Engineer: How does the starting design sit on its target? It is a 72-residue minibinder against a tail assembly chaperone from Gammaproteobacteria.

Target: MKISDFATRQRANQGEKMFLSQPDGTKTEEYLIVRGVDSDAYNQARSEASRRVFSLKEDDDPSPVVEENRFNLMTSLVAGWSLEEEFSEANLRDLLKECPQIGDQINQFAANRAEFFRKKPEKSSTTADTRKS

Starting design: SEEDRAAARAELYLLEDLLEIGQQLVARTERRLRESGGEDAEELRAKIETLRRFMRVVERVMAMVREAMAAQ

Modelled complex:
């Protein structure tokens, strides 16, 4: 086996489609492109969050930093979407405010490394995924 | 409200990651304090207390989210 057979970073960077449902449970073909927590974008957001926390001064209120870091970590996990609105940070923040259940879905999806290997994850398997069906 | 519960769970996952960031910064700063030989000790202790205030805010928000989930 090669290092790449265990590597999660490149696949986390690519992201995977996370399909959305309407609040009544109706499935749709709409999706977000969600990165994994091993992604460079998420780890960059963590590094930025760490710097913001360390920059707090003795008399600063930490609450605004907690809130800003929360949103920045969440938004770093979304690389794109199928929605009609332009994909932008402002519209993504709107989505997360208006559809809080999507935030939970993003976090659970991004933390599950198997989602990013699900297509064909098999150790040294040359039979199951190459043969198809 | 299941939507309120789903949002609360998402809040907990992110808040735990922020708490971890705070814990890592405290640990790093405590190592510096031990290695400093006392010269920067007052400044390093003040930094540790500031980081702990950040963590207390995160923990308070987590507790409020957990209480909201339990009331459901």

Analyst: It uses two helices. Helix 1 runs past the target's D104, N107 and R70 toward Y42, R46 and S50. Helix 2 covers the target's V53, F54, P62 and V66 and reaches the loop from L56 to D60. Every structure and outcome here is a prediction, with no binding measurements behind it.

Engineer: What happens with R53→K, on the binder's helix 2?

Analyst: Predicted binding is essentially unchanged, so the starting design stays. The arginine hydrogen-bonds to the backbone of the target's K57, E58 and D60 and rests against P62. Lysine keeps the D60 bond and the P62 contact, which suggests that a long, positive side chain can serve without the full network.

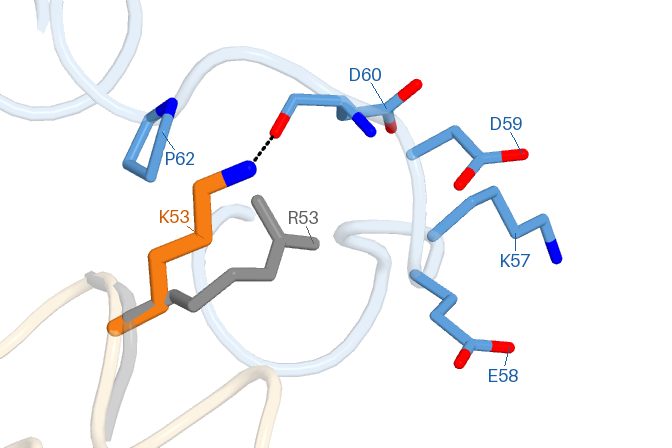
R53→K beside target residues K57 to D60 and P62, with the old side chain gray, the new one orange and the target's residues blue. The close-ups each come from a single predicted structure, whose polar contacts are dashed; the text goes by what most predictions agree on, which may be fewer bonds.

Engineer: And D17→V, on helix 1?

Analyst: It is predicted to diminish binding greatly. The aspartate hydrogen-bonds to the target's Y42 and forms a salt bridge with R46. Valine can do neither, and no reliable bound arrangement emerges, so this polar pairing probably anchors the helix.

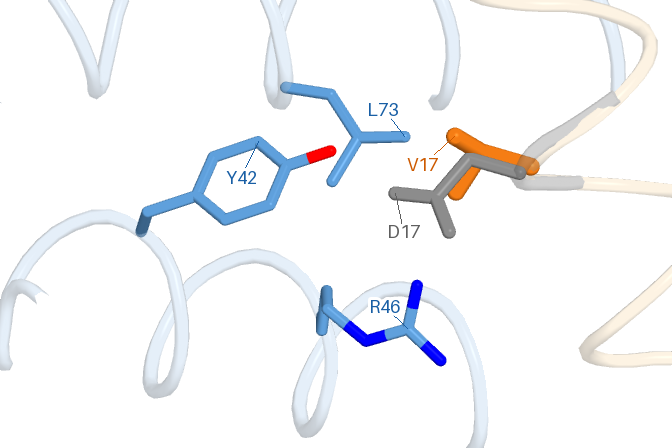
D17→V overlaid on the earlier pose, with target Y42, R46 and L73.

Engineer: What about Y13→F, a turn earlier?

Analyst: The score is about level, and the change is not kept. Tyrosine lies against the target's N107 and Q108, while phenylalanine meets V37, Y42 and A111. The hydroxyl appears dispensable.

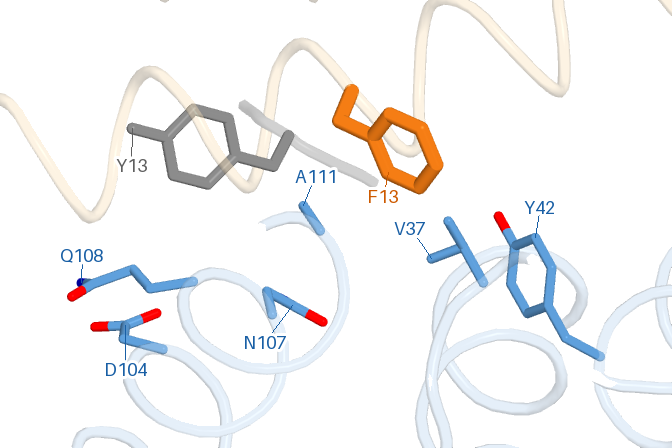
Y13→F with target V37, Y42, N107, Q108 and A111.

Engineer: How does L25→R, farther along helix 1, fare?

Analyst: The modelled interaction gets much weaker. Leucine sits against the target's S50, V53 and F54. Arginine finds no lasting partner, and the binder adopts another pose. A long, charged side chain seems ill suited to this largely nonpolar patch.

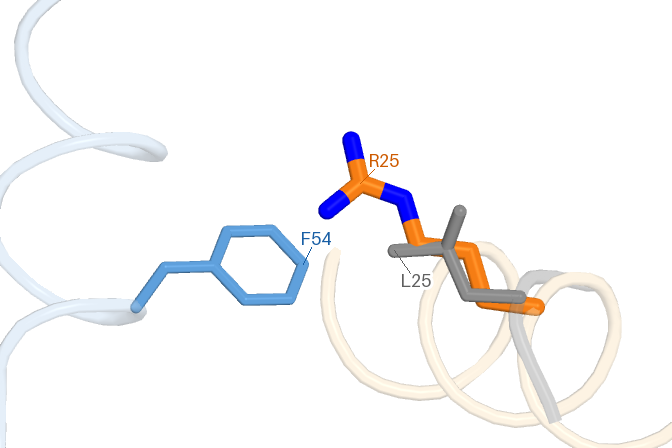
L25→R near target F54, with the old binder overlaid on the new pose.

Engineer: What does A6→Y do near the binder's N-terminus?

Analyst: It is computed to be roughly neutral and is set aside. Alanine touches the target's Q101, whereas tyrosine makes no consistent contact, so the added ring apparently has little to offer here.

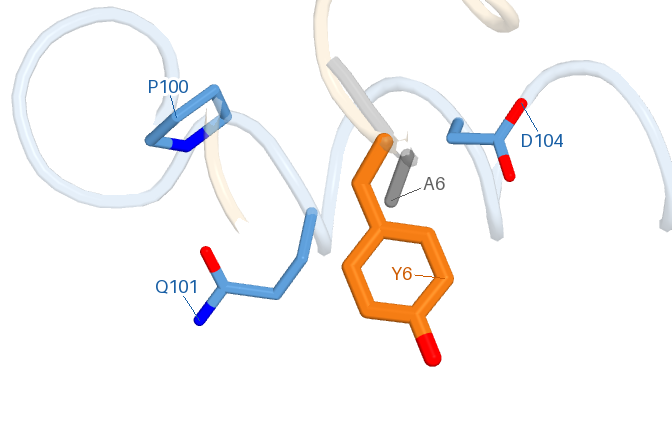
A6→Y with target P100, Q101 and D104.

Engineer: And L51→F, on helix 2?

Analyst: The modelled interaction is about as strong as before, leaving the starting design in place. Both side chains contact the target's V53 and F54. Some helix 1 contacts rearrange, with no evident net benefit.

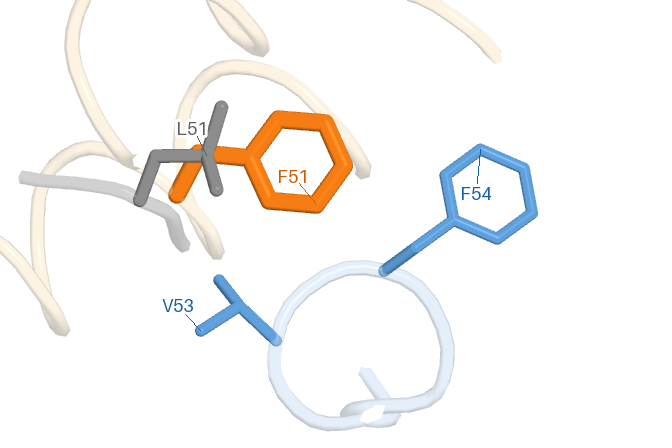
L51→F with target V53 and F54.

Engineer: What comes of L14→F, on helix 1?

Analyst: It is predicted to boost binding, and this becomes the best design so far. Leucine touches the target's R70 and M74, while phenylalanine settles among V37, Y42, L77 and N107. The broader ring probably fills this mostly hydrophobic site more completely.

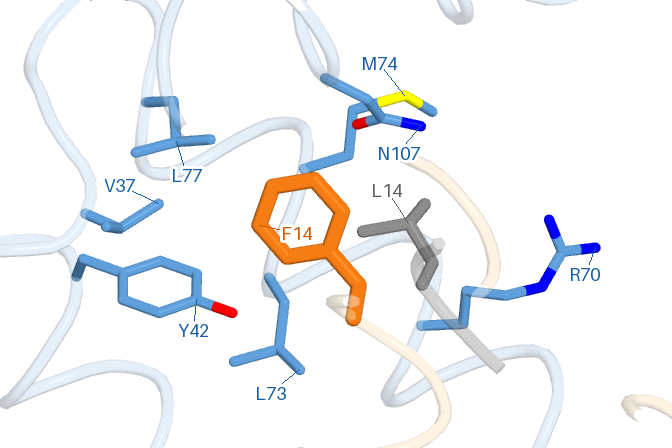
L14→F with target V37, Y42, R70, M74, L77 and N107.

Engineer: With F14 carried forward in the binder, what does D17→S do?

Analyst: It is computed to be strongly unfavorable. Aspartate's hydrogen bond and salt bridge to the target's Y42 and R46 give way to a complex with no dependable pose. Serine can hydrogen-bond but is shorter and uncharged. Together with valine, it suggests that this site needs the carboxylate.

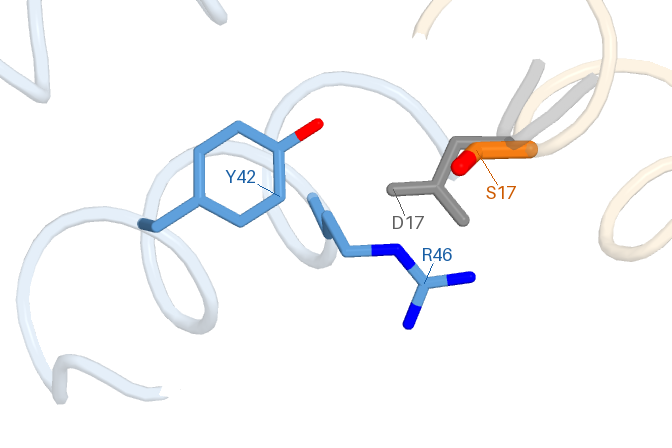
D17→S overlaid on the earlier pose, with target Y42 and R46.

Engineer: What about F14→Y?

Analyst: It is on a par with the best design so far by the score, so phenylalanine stays. Tyrosine keeps the target's L77 and N107, trades V37 and Y42 for R70, L73 and M74, and hydrogen-bonds to N107. Either ring seems to fit, and the added bond brings no clear advantage.

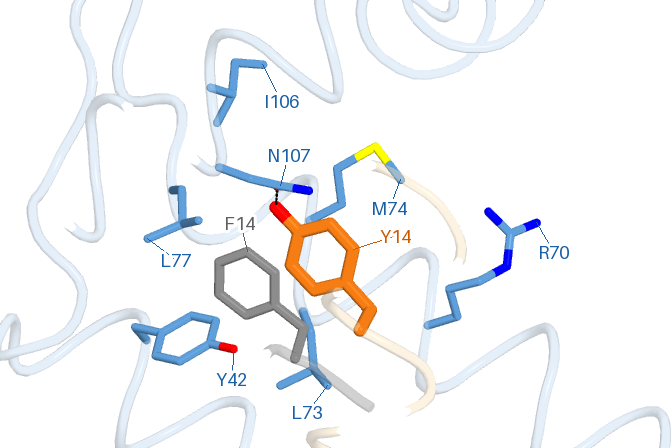
F14→Y with target Y42, R70, L73, M74, L77 and N107.

Engineer: How does L25→Q compare?

Analyst: It is far inferior by the score. Of leucine's partners on the target, glutamine still leans on F54 and now hydrogen-bonds to S50 and its backbone, but loses V53. Polar groups pay a price for shedding water, and these bonds may not repay it. Like arginine, it puts a long, polar side chain on a greasy surface.

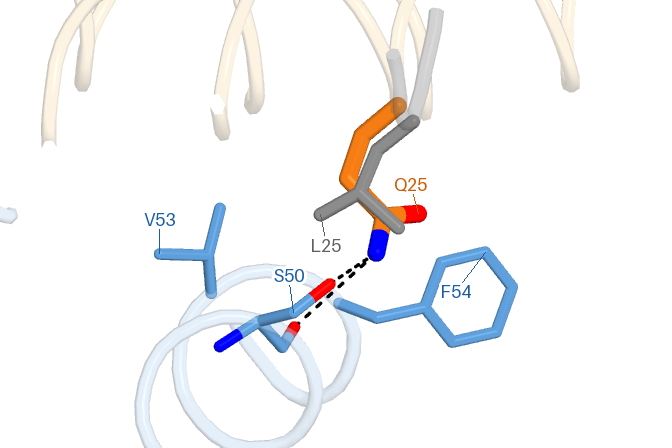
L25→Q with target S50, V53 and F54.

Engineer: And L18→N, in the middle of helix 1?

Analyst: The modelled interaction gets weaker. Leucine nestles against the target's N69, R70 and L73. Asparagine hydrogen-bonds to N69 and touches V66 but gives up the other two. The binder's F14 also loses target L77, and its I21 loses target R46. Nonpolar packing appears more valuable here than a hydrogen bond.

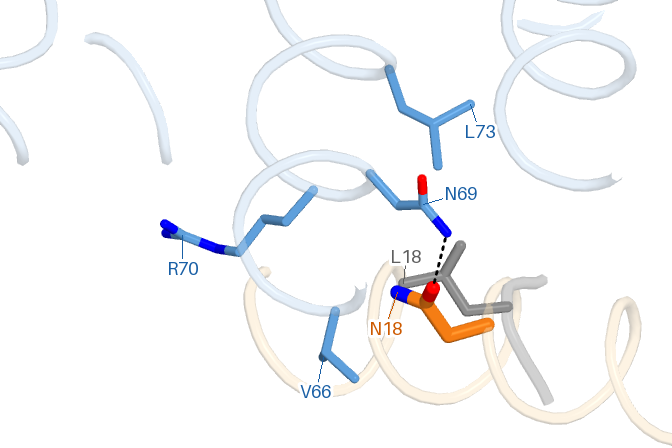
L18→N with target V66, N69, R70 and L73.

Engineer: What happens with L51→W?

Analyst: This is predicted to diminish binding sharply. In the best design so far, the leucine contacts the target's V53; with tryptophan, the binder's placement becomes uncertain. Since phenylalanine is tolerated in the starting design, the larger double ring may exceed the available room.

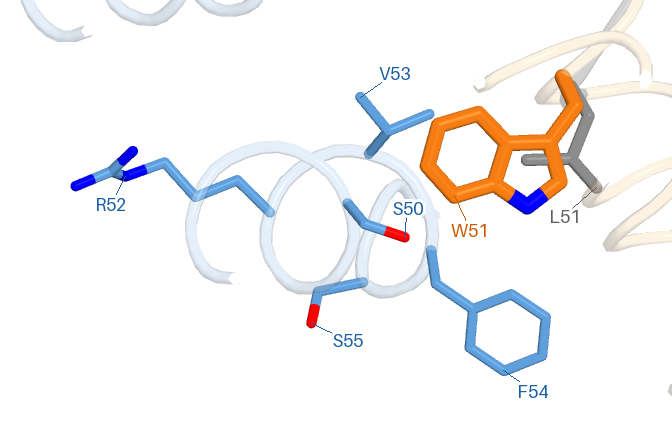
L51→W overlaid on the earlier pose, with target S50 and R52 to S55.

Engineer: What about K47→W, a turn earlier on helix 2?

Analyst: It is computed to be highly unfavorable. Lysine hydrogen-bonds to the backbone of the target's F54 and L56 and lies along F54. Tryptophan touches both residues but makes neither bond. The binder's L25 and L51 also lose target S50 and V53, respectively, though its Y13 gains target A111. The exposed backbone probably needs a flexible hydrogen-bond donor more than a large ring.

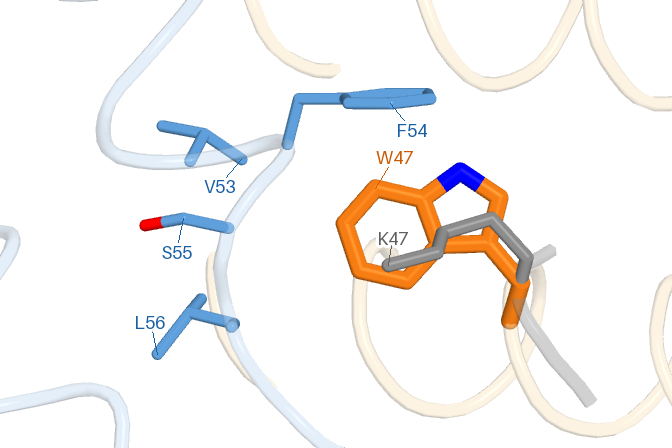
K47→W with target V53 to L56.

Engineer: How does E11→H, on helix 1, turn out?

Analyst: It is inferior by the score. In the best design so far, the glutamate lies near the target's D104, a like charge, and histidine removes that pairing while only grazing R70 and N107. Those contacts do not explain the decline. Glutamate does form a salt bridge with target R70 in the starting design, so that attraction may still matter.

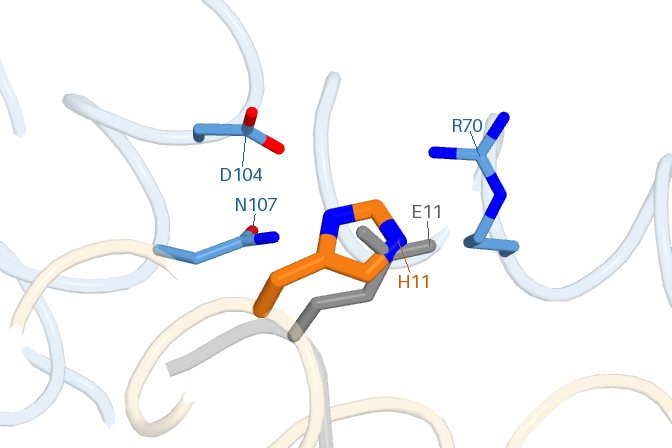
E11→H with target R70, D104 and N107.

Engineer: And R53→N?

Analyst: The modelled interaction gets far weaker. Arginine bonds to the backbone of the target's K57, E58 and D60 and touches P62, but the asparagine variant has no well-defined binding mode. Given that lysine is tolerated, reach and positive charge probably matter beside this acidic loop, though the trials cannot separate the two.

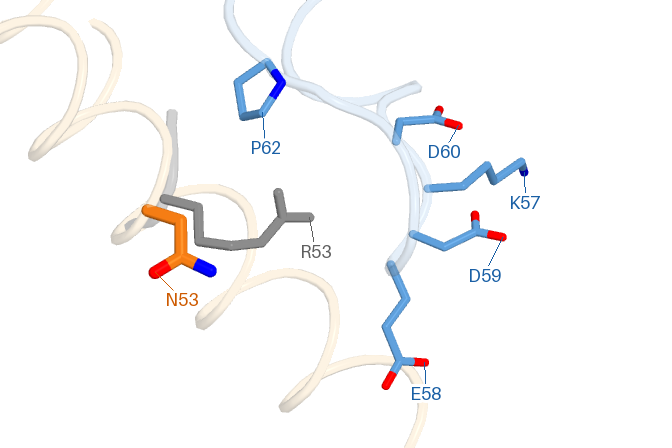
R53→N overlaid on the earlier pose, with target K57 to D60 and P62.

Engineer: What does L25→G do?

Analyst: It is predicted to boost binding, and it is kept. Leucine's contacts with the target's S50, V53 and F54 shrink to a faint brush with F54, and the binder's L51 loses target V53. The contacts do not account for the gain, and glycine usually destabilizes helices. One possibility is that this spot is crowded: removing the side chain lets the helices settle, whereas arginine and glutamine bring both bulk and polarity.

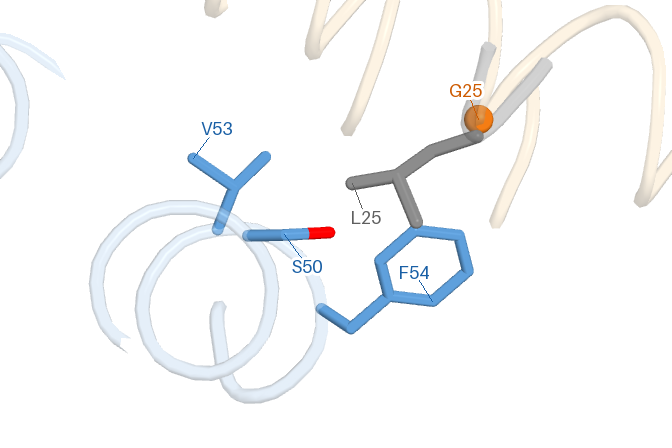
L25→G with target S50, V53 and F54.

Engineer: Which design comes out best overall?

Analyst: The one carrying L14→F and L25→G. It is superior to the start by the score, and its interface is predicted with confidence.

Final design: SEEDRAAARAELYFLEDLLEIGQQGVARTERRLRESGGEDAEELRAKIETLRRFMRVVERVMAMVREAMAAQ

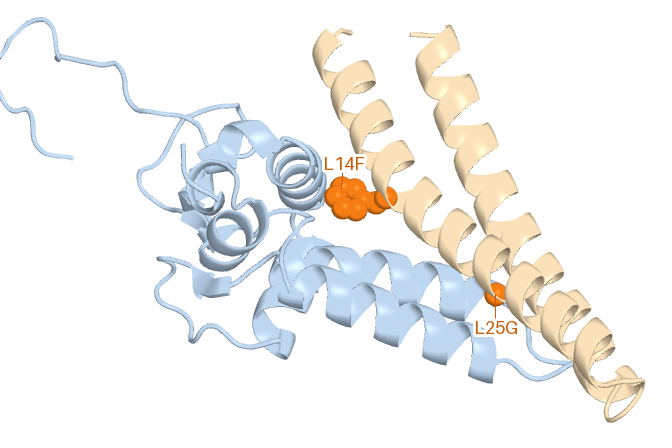
The final complex, with the target pale blue, the binder pale orange and the changed positions as orange spheres.

Engineer: So what does this target want from a binder?

Analyst: On helix 1, the predictions favor an aromatic ring at binder position 14, near the target's L77 and N107, and aspartate at 17 to engage the target's Y42 and R46. They prefer leucine to asparagine at binder position 18, against target L73, and glutamate to histidine at 11, which pairs with target R70 in the final model. At binder position 25, glycine does best of the residues tried, for uncertain reasons.

On helix 2, they favor lysine at binder position 47 and arginine or lysine at 53, reaching the target's backbone between F54 and D60. The binder's F54, V57 and V58 cover the surface around target V66, although no trial tests them. Binder positions 6 and 13 tolerate the aromatic swaps tried, and 51 accepts leucine or phenylalanine.

The predictions argue against giving the binder valine or serine at 17, long polar side chains at 25, tryptophan at 47 or 51, or a short, neutral side chain at 53.